# Mutating a minibinder against a Streptomyces DUF2283 protein

The target is a DUF2283 domain-containing protein from Streptomyces.

Target sequence: MHIDYDRENDTAYVSLVAHVADGAAVRQIPVDGVGADAEVFLDVDASGRLLGIEVIGAGGALPVEVLEQASTG

Starting binder sequence: SNARYIYEKFGMRPDMSPEEIVELLREVLEKLPMETVEEIKILYYTLYLIKIHRDKMTPEHREELIRLARARAPTDEIVREFLERLEKALQ

The two are predicted to dock like this:
Amino acid sequence: MHIDYDRENDTAYVSLVAHVADGAAVRQIPVDGVGADAEVFLDVDASGRLLGIEVIGAGGALPVEVLEQASTG
Amino acid sequence: SNARYIYEKFGMRPDMSPEEIVELLREVLEKLPMETVEEIKILYYTLYLIKIHRDKMTPEHREELIRLARARAPTDEIVREFLERLEKALQ
Repeated sequence: MHIDYDRENDTAYVSLVAHVADGAAVRQIPVDGVGADAEVFLDVDASGRLLGIEVIGAGGALPVEVLEQASTG
Repeated sequence: SNARYIYEKFGMRPDMSPEEIVELLREVLEKLPMETVEEIKILYYTLYLIKIHRDKMTPEHREELIRLARARAPTDEIVREFLERLEKALQ
């Protein structure tokens, strides 16, 4: 499990597995209520299992401690 | 799920002006069939840009954003859901 943070675009990806292969996510489930302006998605595989979480607007949606660890990750 | 690649493809930047965001939404809705996870993420990054810059938008900007989404929403369930979120964000 690791977090990648693109500081320039303010997006973060929480990977629940070591590597999310290209095309492994076949469905995105939008989530309301996280941060003020963020768009959050649950990335799900073909069998319905959660692979990761995409956080658009991560600076307003994730704790600063989490974003700091993502930058070192 | 590579957000950097998605943003480069459309020249998306967090500091875009309201005029640039309106033209971005127009291009996204005209060119993307909304068939892939990546295309849907591009649409929702545009919503994020709208939300963080909405205080800078004129009534004309807001009306044009709504008009663009309404033109496609009747025939595209993904865009119909986007329109609902857009309308809420601009209230």

All structures and binding outcomes here are computer predictions, not measurements.

## The binder's third helix and the loop after its first

Would swapping the starting binder for its L47K mutant improve predicted binding? No, it is a lateral change, and the starting binder remains the parent sequence, the best design so far. Binder Leu47, in the third helix, rests against target Glu39. Lysine keeps that contact and adds a salt bridge, but binder Tyr44 loses touch with the same glutamate, which may cancel the gain.

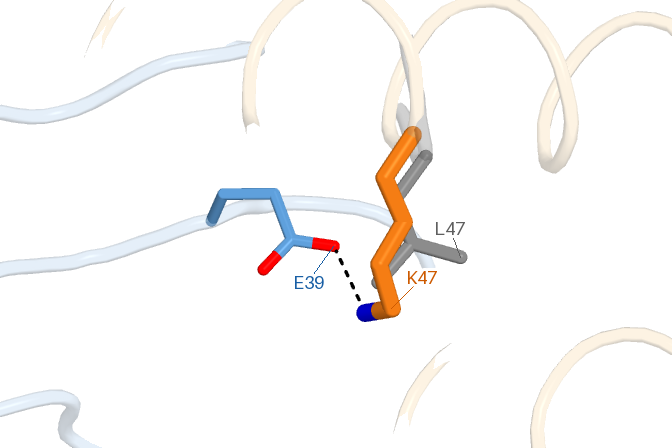
L47K beside target Glu39, with the old side chain gray, the new one orange and the target's residue blue. Throughout, dashed lines are the polar contacts of just the one model drawn; the description keeps to bonds found in a majority of the models.

Is M12Y with Y48T predicted to harm or help the complex? It is very harmful, leaving no reliable binding arrangement. In the parent sequence, Met12 only grazes target Asn9, while Tyr48 hydrogen-bonds to target Asp10 and lies against target Ile56 and Gly57. Threonine is probably too short to do the same, though the added bulk at position 12 could also matter.

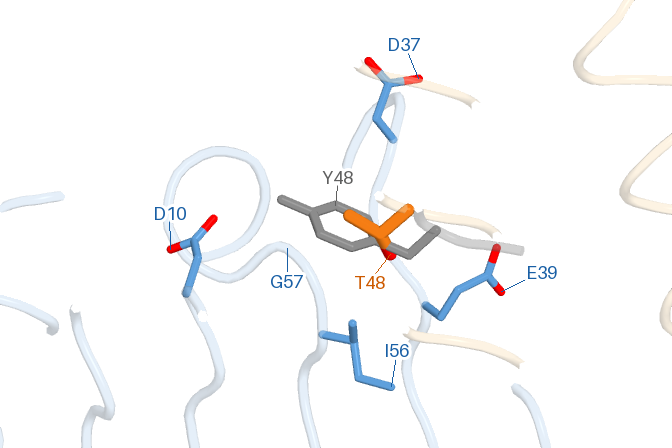
Y48T with target Asp10, Ile56 and Gly57.

Is a mutant with Y45Q and K51I expected to bind better or worse than the parent sequence? Far worse, by prediction, with no convincing placement. Binder Tyr45 normally hydrogen-bonds to the backbone of target Asn9 and covers target Thr11 and Ile56. Binder Lys51 bonds to the backbone of target Asp37 and pairs with target Glu39. Removing both ring and charge plausibly loosens the third helix's grip.

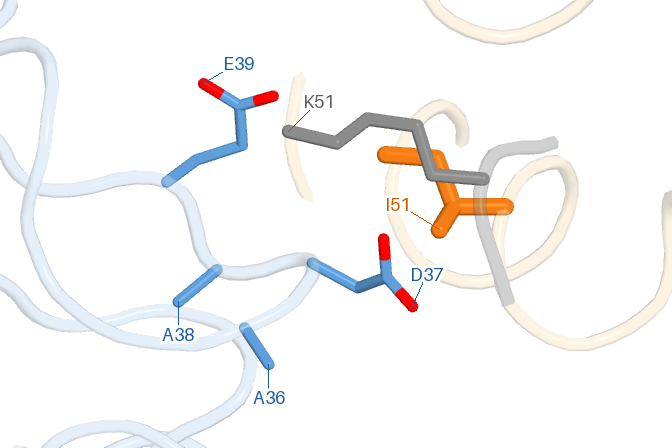
K51I near target Asp37 and Glu39.

Is weaker binding predicted for P14L with V37T? No, much better binding is predicted, and this mutant becomes the parent sequence. In the binder's loop, Leu14 keeps proline's contact with target Asn9 and also reaches target Asp10. Binder Thr37 sits against target Val26, Arg27 and Gln28, as valine did. Leucine's longer reach may explain the gain, but neither mutation is tested alone.

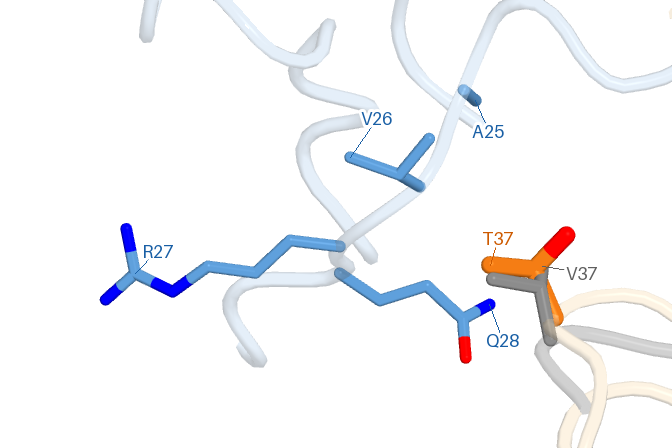
V37T beside target Val26, Arg27 and Gln28.

## The target's acidic side chains

Would adopting R4K, K41W and K51H improve predicted binding? No, it is a major setback, with no dependable fit. Each original binder residue forms salt bridges: Arg4 with target Asp6 and Glu8, Lys41 with target Asp43 and Glu54, and Lys51 with target Glu39. Position 4 stays positive, but bulky tryptophan and mostly uncharged histidine seem poor partners for these acids.

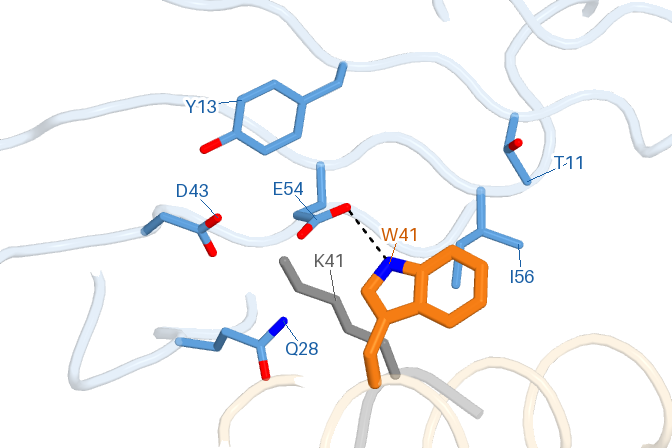
K41W among target Gln28, Asp43 and Glu54.

Is E8K harmful or helpful to the modelled complex? Helpful, and it joins the parent sequence. Binder Glu8, in the first helix, sits close to the target's own Glu8. Lysine turns that meeting of like charges into a salt bridge, the likely source of the gain, even though binder Arg4 gives up its bridge to the same glutamate.

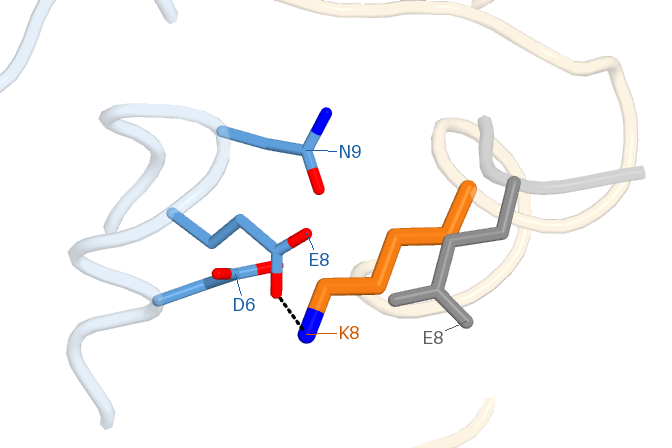
E8K near target Asp6, Glu8 and Asn9.

If I order the mutant with K8R, Y44Q and R85E, should I expect better or worse binding? Much worse, and no clear complex emerges. Arginine preserves the charge facing target Glu8. However, the binder loses the Tyr44 ring that lies against target Glu39 and Phe41, and trades Arg85, the partner of target Asp32, for a charge that probably repels it.

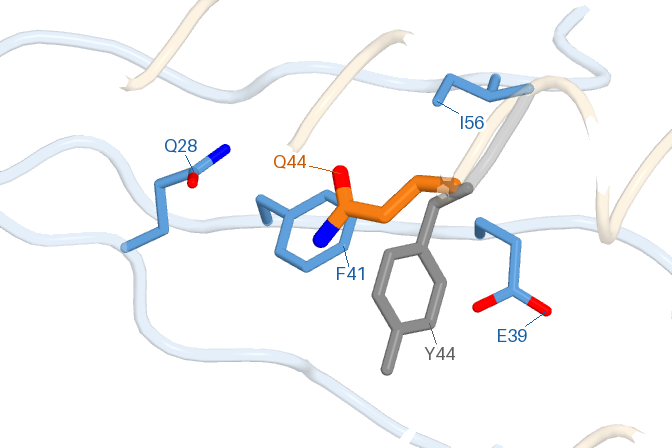
Y44Q, laid onto the earlier design's pose, with target Glu39 and Phe41.

Are R4N, K8H and Y48M together expected to weaken binding? Yes, far weaker binding is predicted. Binder positions 4 and 8 let go of target Asp4 and Glu8. Binder Met48 still touches target Ile56 and Gly57 but lacks the hydroxyl that bonds to target Asp10. Binder Arg54 also loses its bridge to target Asp37, so the damage may be cumulative.

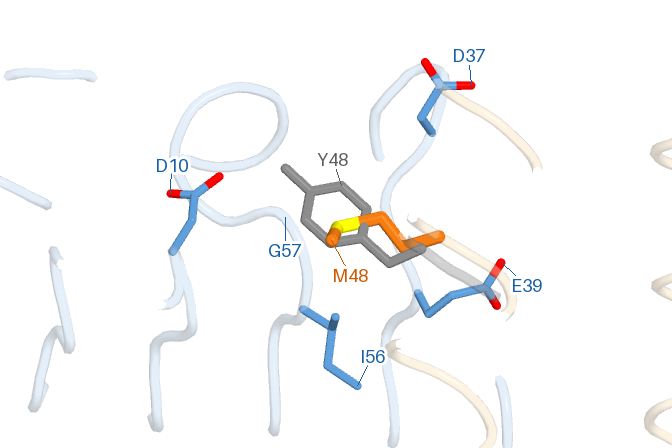
Y48M with target Asp10, Asp37, Ile56 and Gly57.

## Around the target's Asn9 loop

Would switching to Y7F with Y44I improve computed binding? No, it is a large step back. Binder Phe7 keeps target Asn9 but loses target Thr11, while Ile44 still meets target Glu39 and Phe41. Elsewhere, binder Leu14 leaves target Asp10, and binder Tyr45 moves its hydrogen bond from target Asn9 to target Glu54. The new contacts apparently cannot offset a looser hold on this loop.

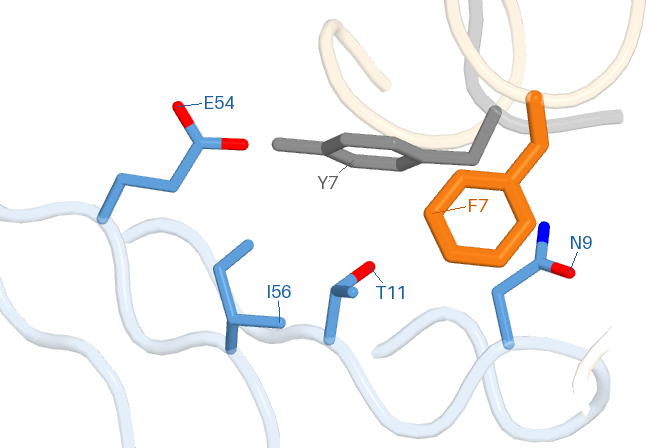
Y7F beside target Asn9 and Thr11.

Are R4M and L14F together predicted to be harmful or helpful? Very harmful. Binder Met4 touches target Asp4 and Asp6 but offers them no positive charge, and binder Phe14 keeps target Asp10 while losing target Asn9. Binder Arg85 even gains a bridge to target Glu39, so the contacts do not readily explain so large a drop.

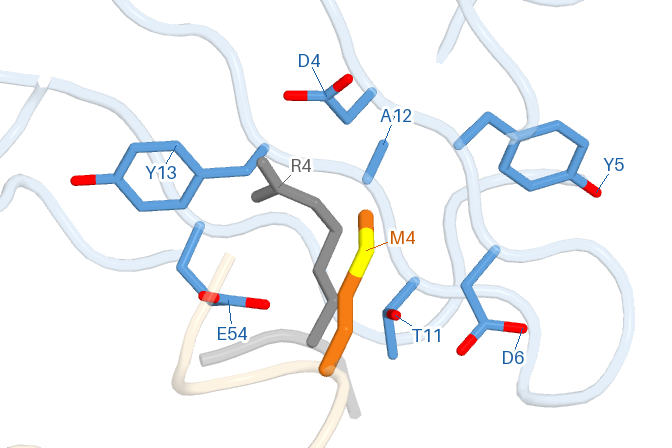
R4M near target Asp4 and Asp6.

Is a mutant with L14K and R85H expected to bind better or worse than the parent sequence? Worse. Binder Lys14 makes a salt bridge with target Asp10 in place of leucine's packing against target Asn9 and Asp10. Binder His85 cannot maintain arginine's bridge to target Asp32. The new charge pair seems insufficient to repay those losses.

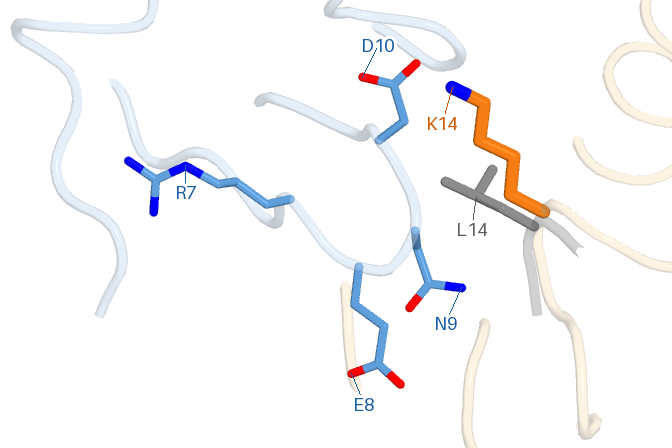
L14K beside target Asn9 and Asp10.

Is poorer binding predicted with Y45H, L47P and Y48A? Yes, far poorer, with no trustworthy docked structure. The binder's tyrosines normally hydrogen-bond to target Asn9 and Asp10 and both lean on target Ile56. Smaller side chains probably leave that patch uncovered, while proline removes Leu47's contact with target Glu39 and may kink the helix.

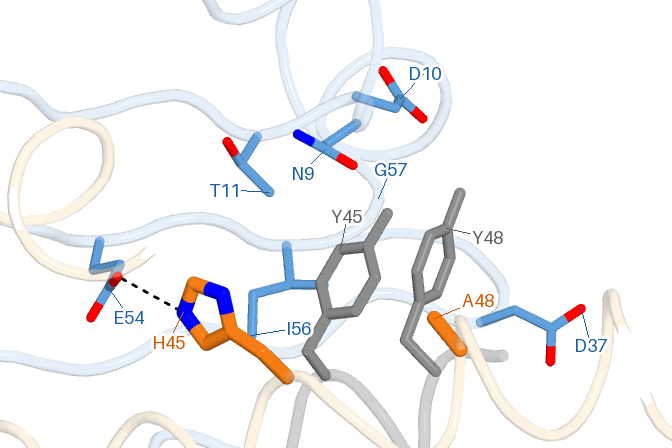
Y45H and Y48A with target Asn9, Asp10 and Ile56.

## The target's Asp32 to Glu39 stretch

Would taking on R4I and I52E improve predicted binding? No, it is a setback. Binder Ile4 spreads along target Asp4, Tyr5 and Asp6, though without arginine's charge. Where binder Ile52 rested against target Asp37, glutamate now brings a like charge, and binder Tyr48 loses that aspartate too. Repulsion is a plausible contributor.

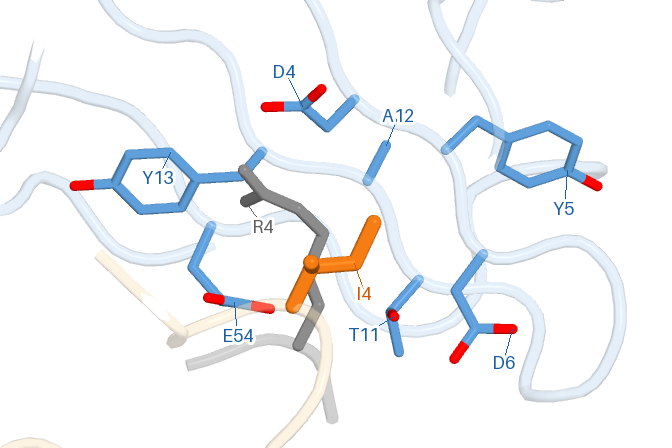
R4I along target Asp4, Tyr5 and Asp6.

Do M12H, L47R and R85K harm or help the modelled complex? They harm it. Binder His12 reaches target Glu8, Arg47 bridges to target Glu39, and Lys85 keeps the bridge to target Asp32. These contacts look favorable and leave the result largely unexplained, although binder Tyr44 loses target Glu39, just as it does with L47K.

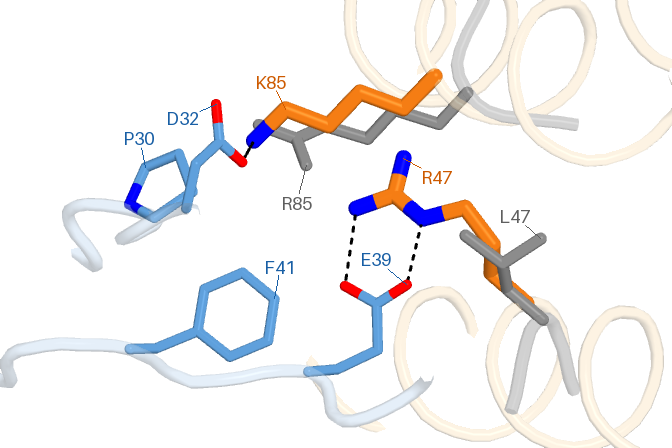
R85K and L47R with target Asp32 and Glu39.

Should I expect better or worse binding from K8Q, Y48E and I52R? Much worse. Binder Gln8 gives up the bridge to target Glu8, and binder Glu48 puts a negative charge near target Asp10, where tyrosine offered a hydrogen bond. Binder Arg52 does pair with that aspartate, but apparently cannot compensate.

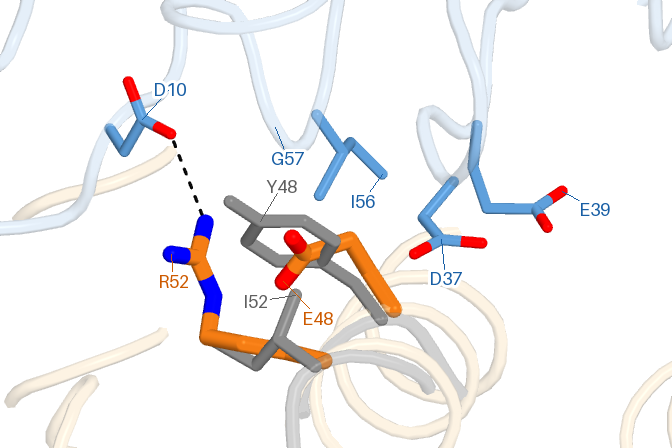
Y48E and I52R near target Asp10, Asp37 and Ile56.

## The start of the binder's third helix and its neighbors

Is a mutant with T37V, R72K and I78V predicted to bind less well? No, better binding is predicted, and it becomes the parent sequence. The restored binder Val37 touches target Ala25 as well as target Val26, Arg27 and Gln28. Binder positions 72 and 78 have no lasting target contact before or after. Valine may fit this patch better, but indirect effects of the other mutations remain possible.

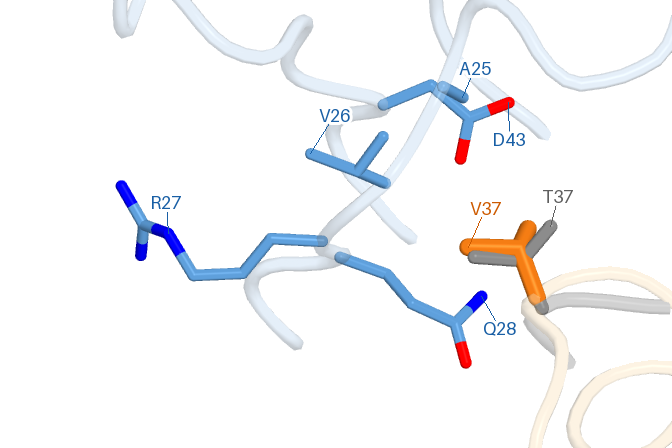
T37V beside target Ala25, Val26, Arg27 and Gln28.

Would moving to R4A, E38P and R85M improve computed binding? No, it is a step back. Binder Ala4 still touches target Asp6, but Met85 loses the bridge to target Asp32. Binder position 38 stays off the target, yet proline there may distort the helix, since neighboring Val37 slips away from target Gln28.

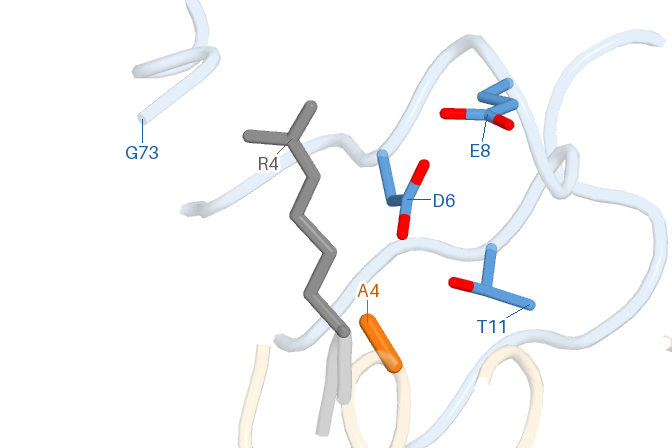
R4A near target Asp6 and Glu8.

Is the combination of N2E, E38D and Y48I predicted to harm or help? It does severe harm, and the binder finds no reliable position. Binder Asn2 only brushes target Asp22, and Glu38 has no consistent target partner. Suspicion therefore falls on binder Ile48, which cannot reproduce tyrosine's hydrogen bond to target Asp10, though its effect is not isolated.

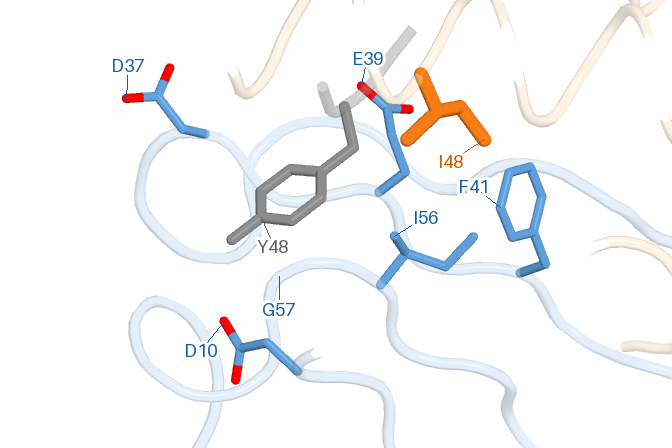
Y48I with target Asp10, Asp37 and Ile56.

Is a mutant with M12Q, V37L and Y45R expected to bind better or worse than the parent sequence? Far worse, by prediction. Binder Gln12 stays peripheral, Leu37 loses target Val26 and Arg27, and Arg45 loses target Thr11, Ile56 and the backbone bond to target Asn9. Binder Tyr7's packing and Lys8's salt bridge also go, suggesting a wider shift in fit.

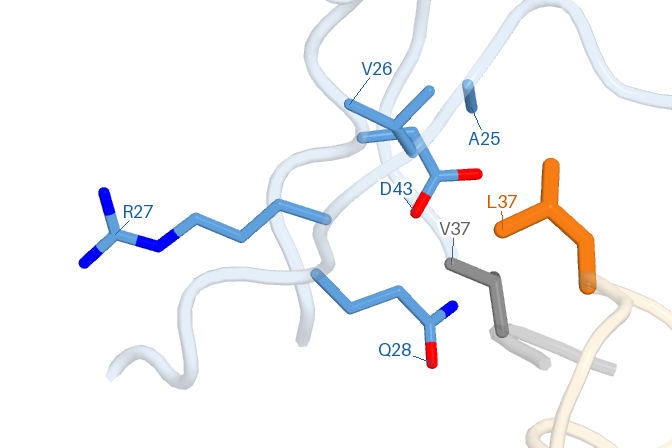
V37L beside target Ala25, Val26, Arg27 and Gln28.

## The whole interface

The best design carries E8K, P14L, R72K and I78V, with position 37 back at valine. It is predicted to bind far better than the starting binder.

Final sequence: SNARYIYKKFGMRLDMSPEEIVELLREVLEKLPMETVEEIKILYYTLYLIKIHRDKMTPEHREELIRLARAKAPTDEVVREFLERLEKALQ

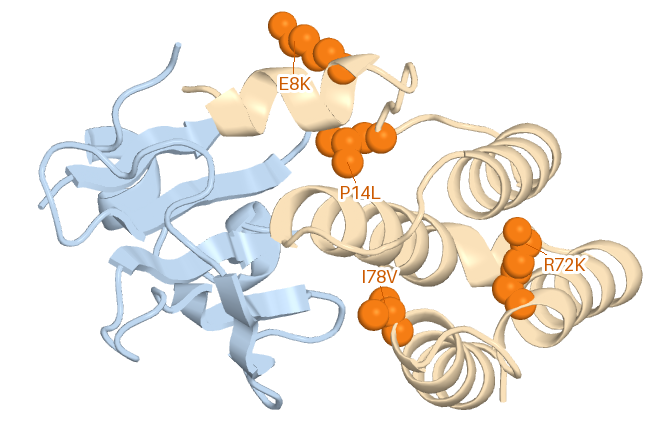
The final complex, with the target pale blue, the binder pale orange and side chains that differ from the start as orange spheres.

What does this target want from a binder? The predictions favor an aromatic center surrounded by positive charges. Binder Tyr45 and Tyr48 cover target Ile56 while hydrogen-bonding to the target's Asn9 backbone and Asp10. Beside them, binder Tyr44 meets target Glu39 and Phe41, and binder Tyr7 meets target Asn9 and Thr11. Every mutant replacing one of these tyrosines fares far worse, although each also carries other mutations.

Around that center, the predictions favor binder Lys8 opposite target Glu8, the only gain traced to a single mutation. They also support keeping binder Lys41 against target Asp43 and Glu54, Lys51 against target Glu39, Arg85 against target Asp32, and Arg4 near target Asp6. Aliphatic side chains appear to suit binder position 14 by target Asn9 and Asp10, position 37 along target Ala25 to Gln28, and position 52 by target Asp37.

The predictions argue against acids facing the target's acids, prolines in the third helix, and trading established packing for extra charge. A new salt bridge is not enough on its own, as lysine at binder position 47 forms one with no predicted gain.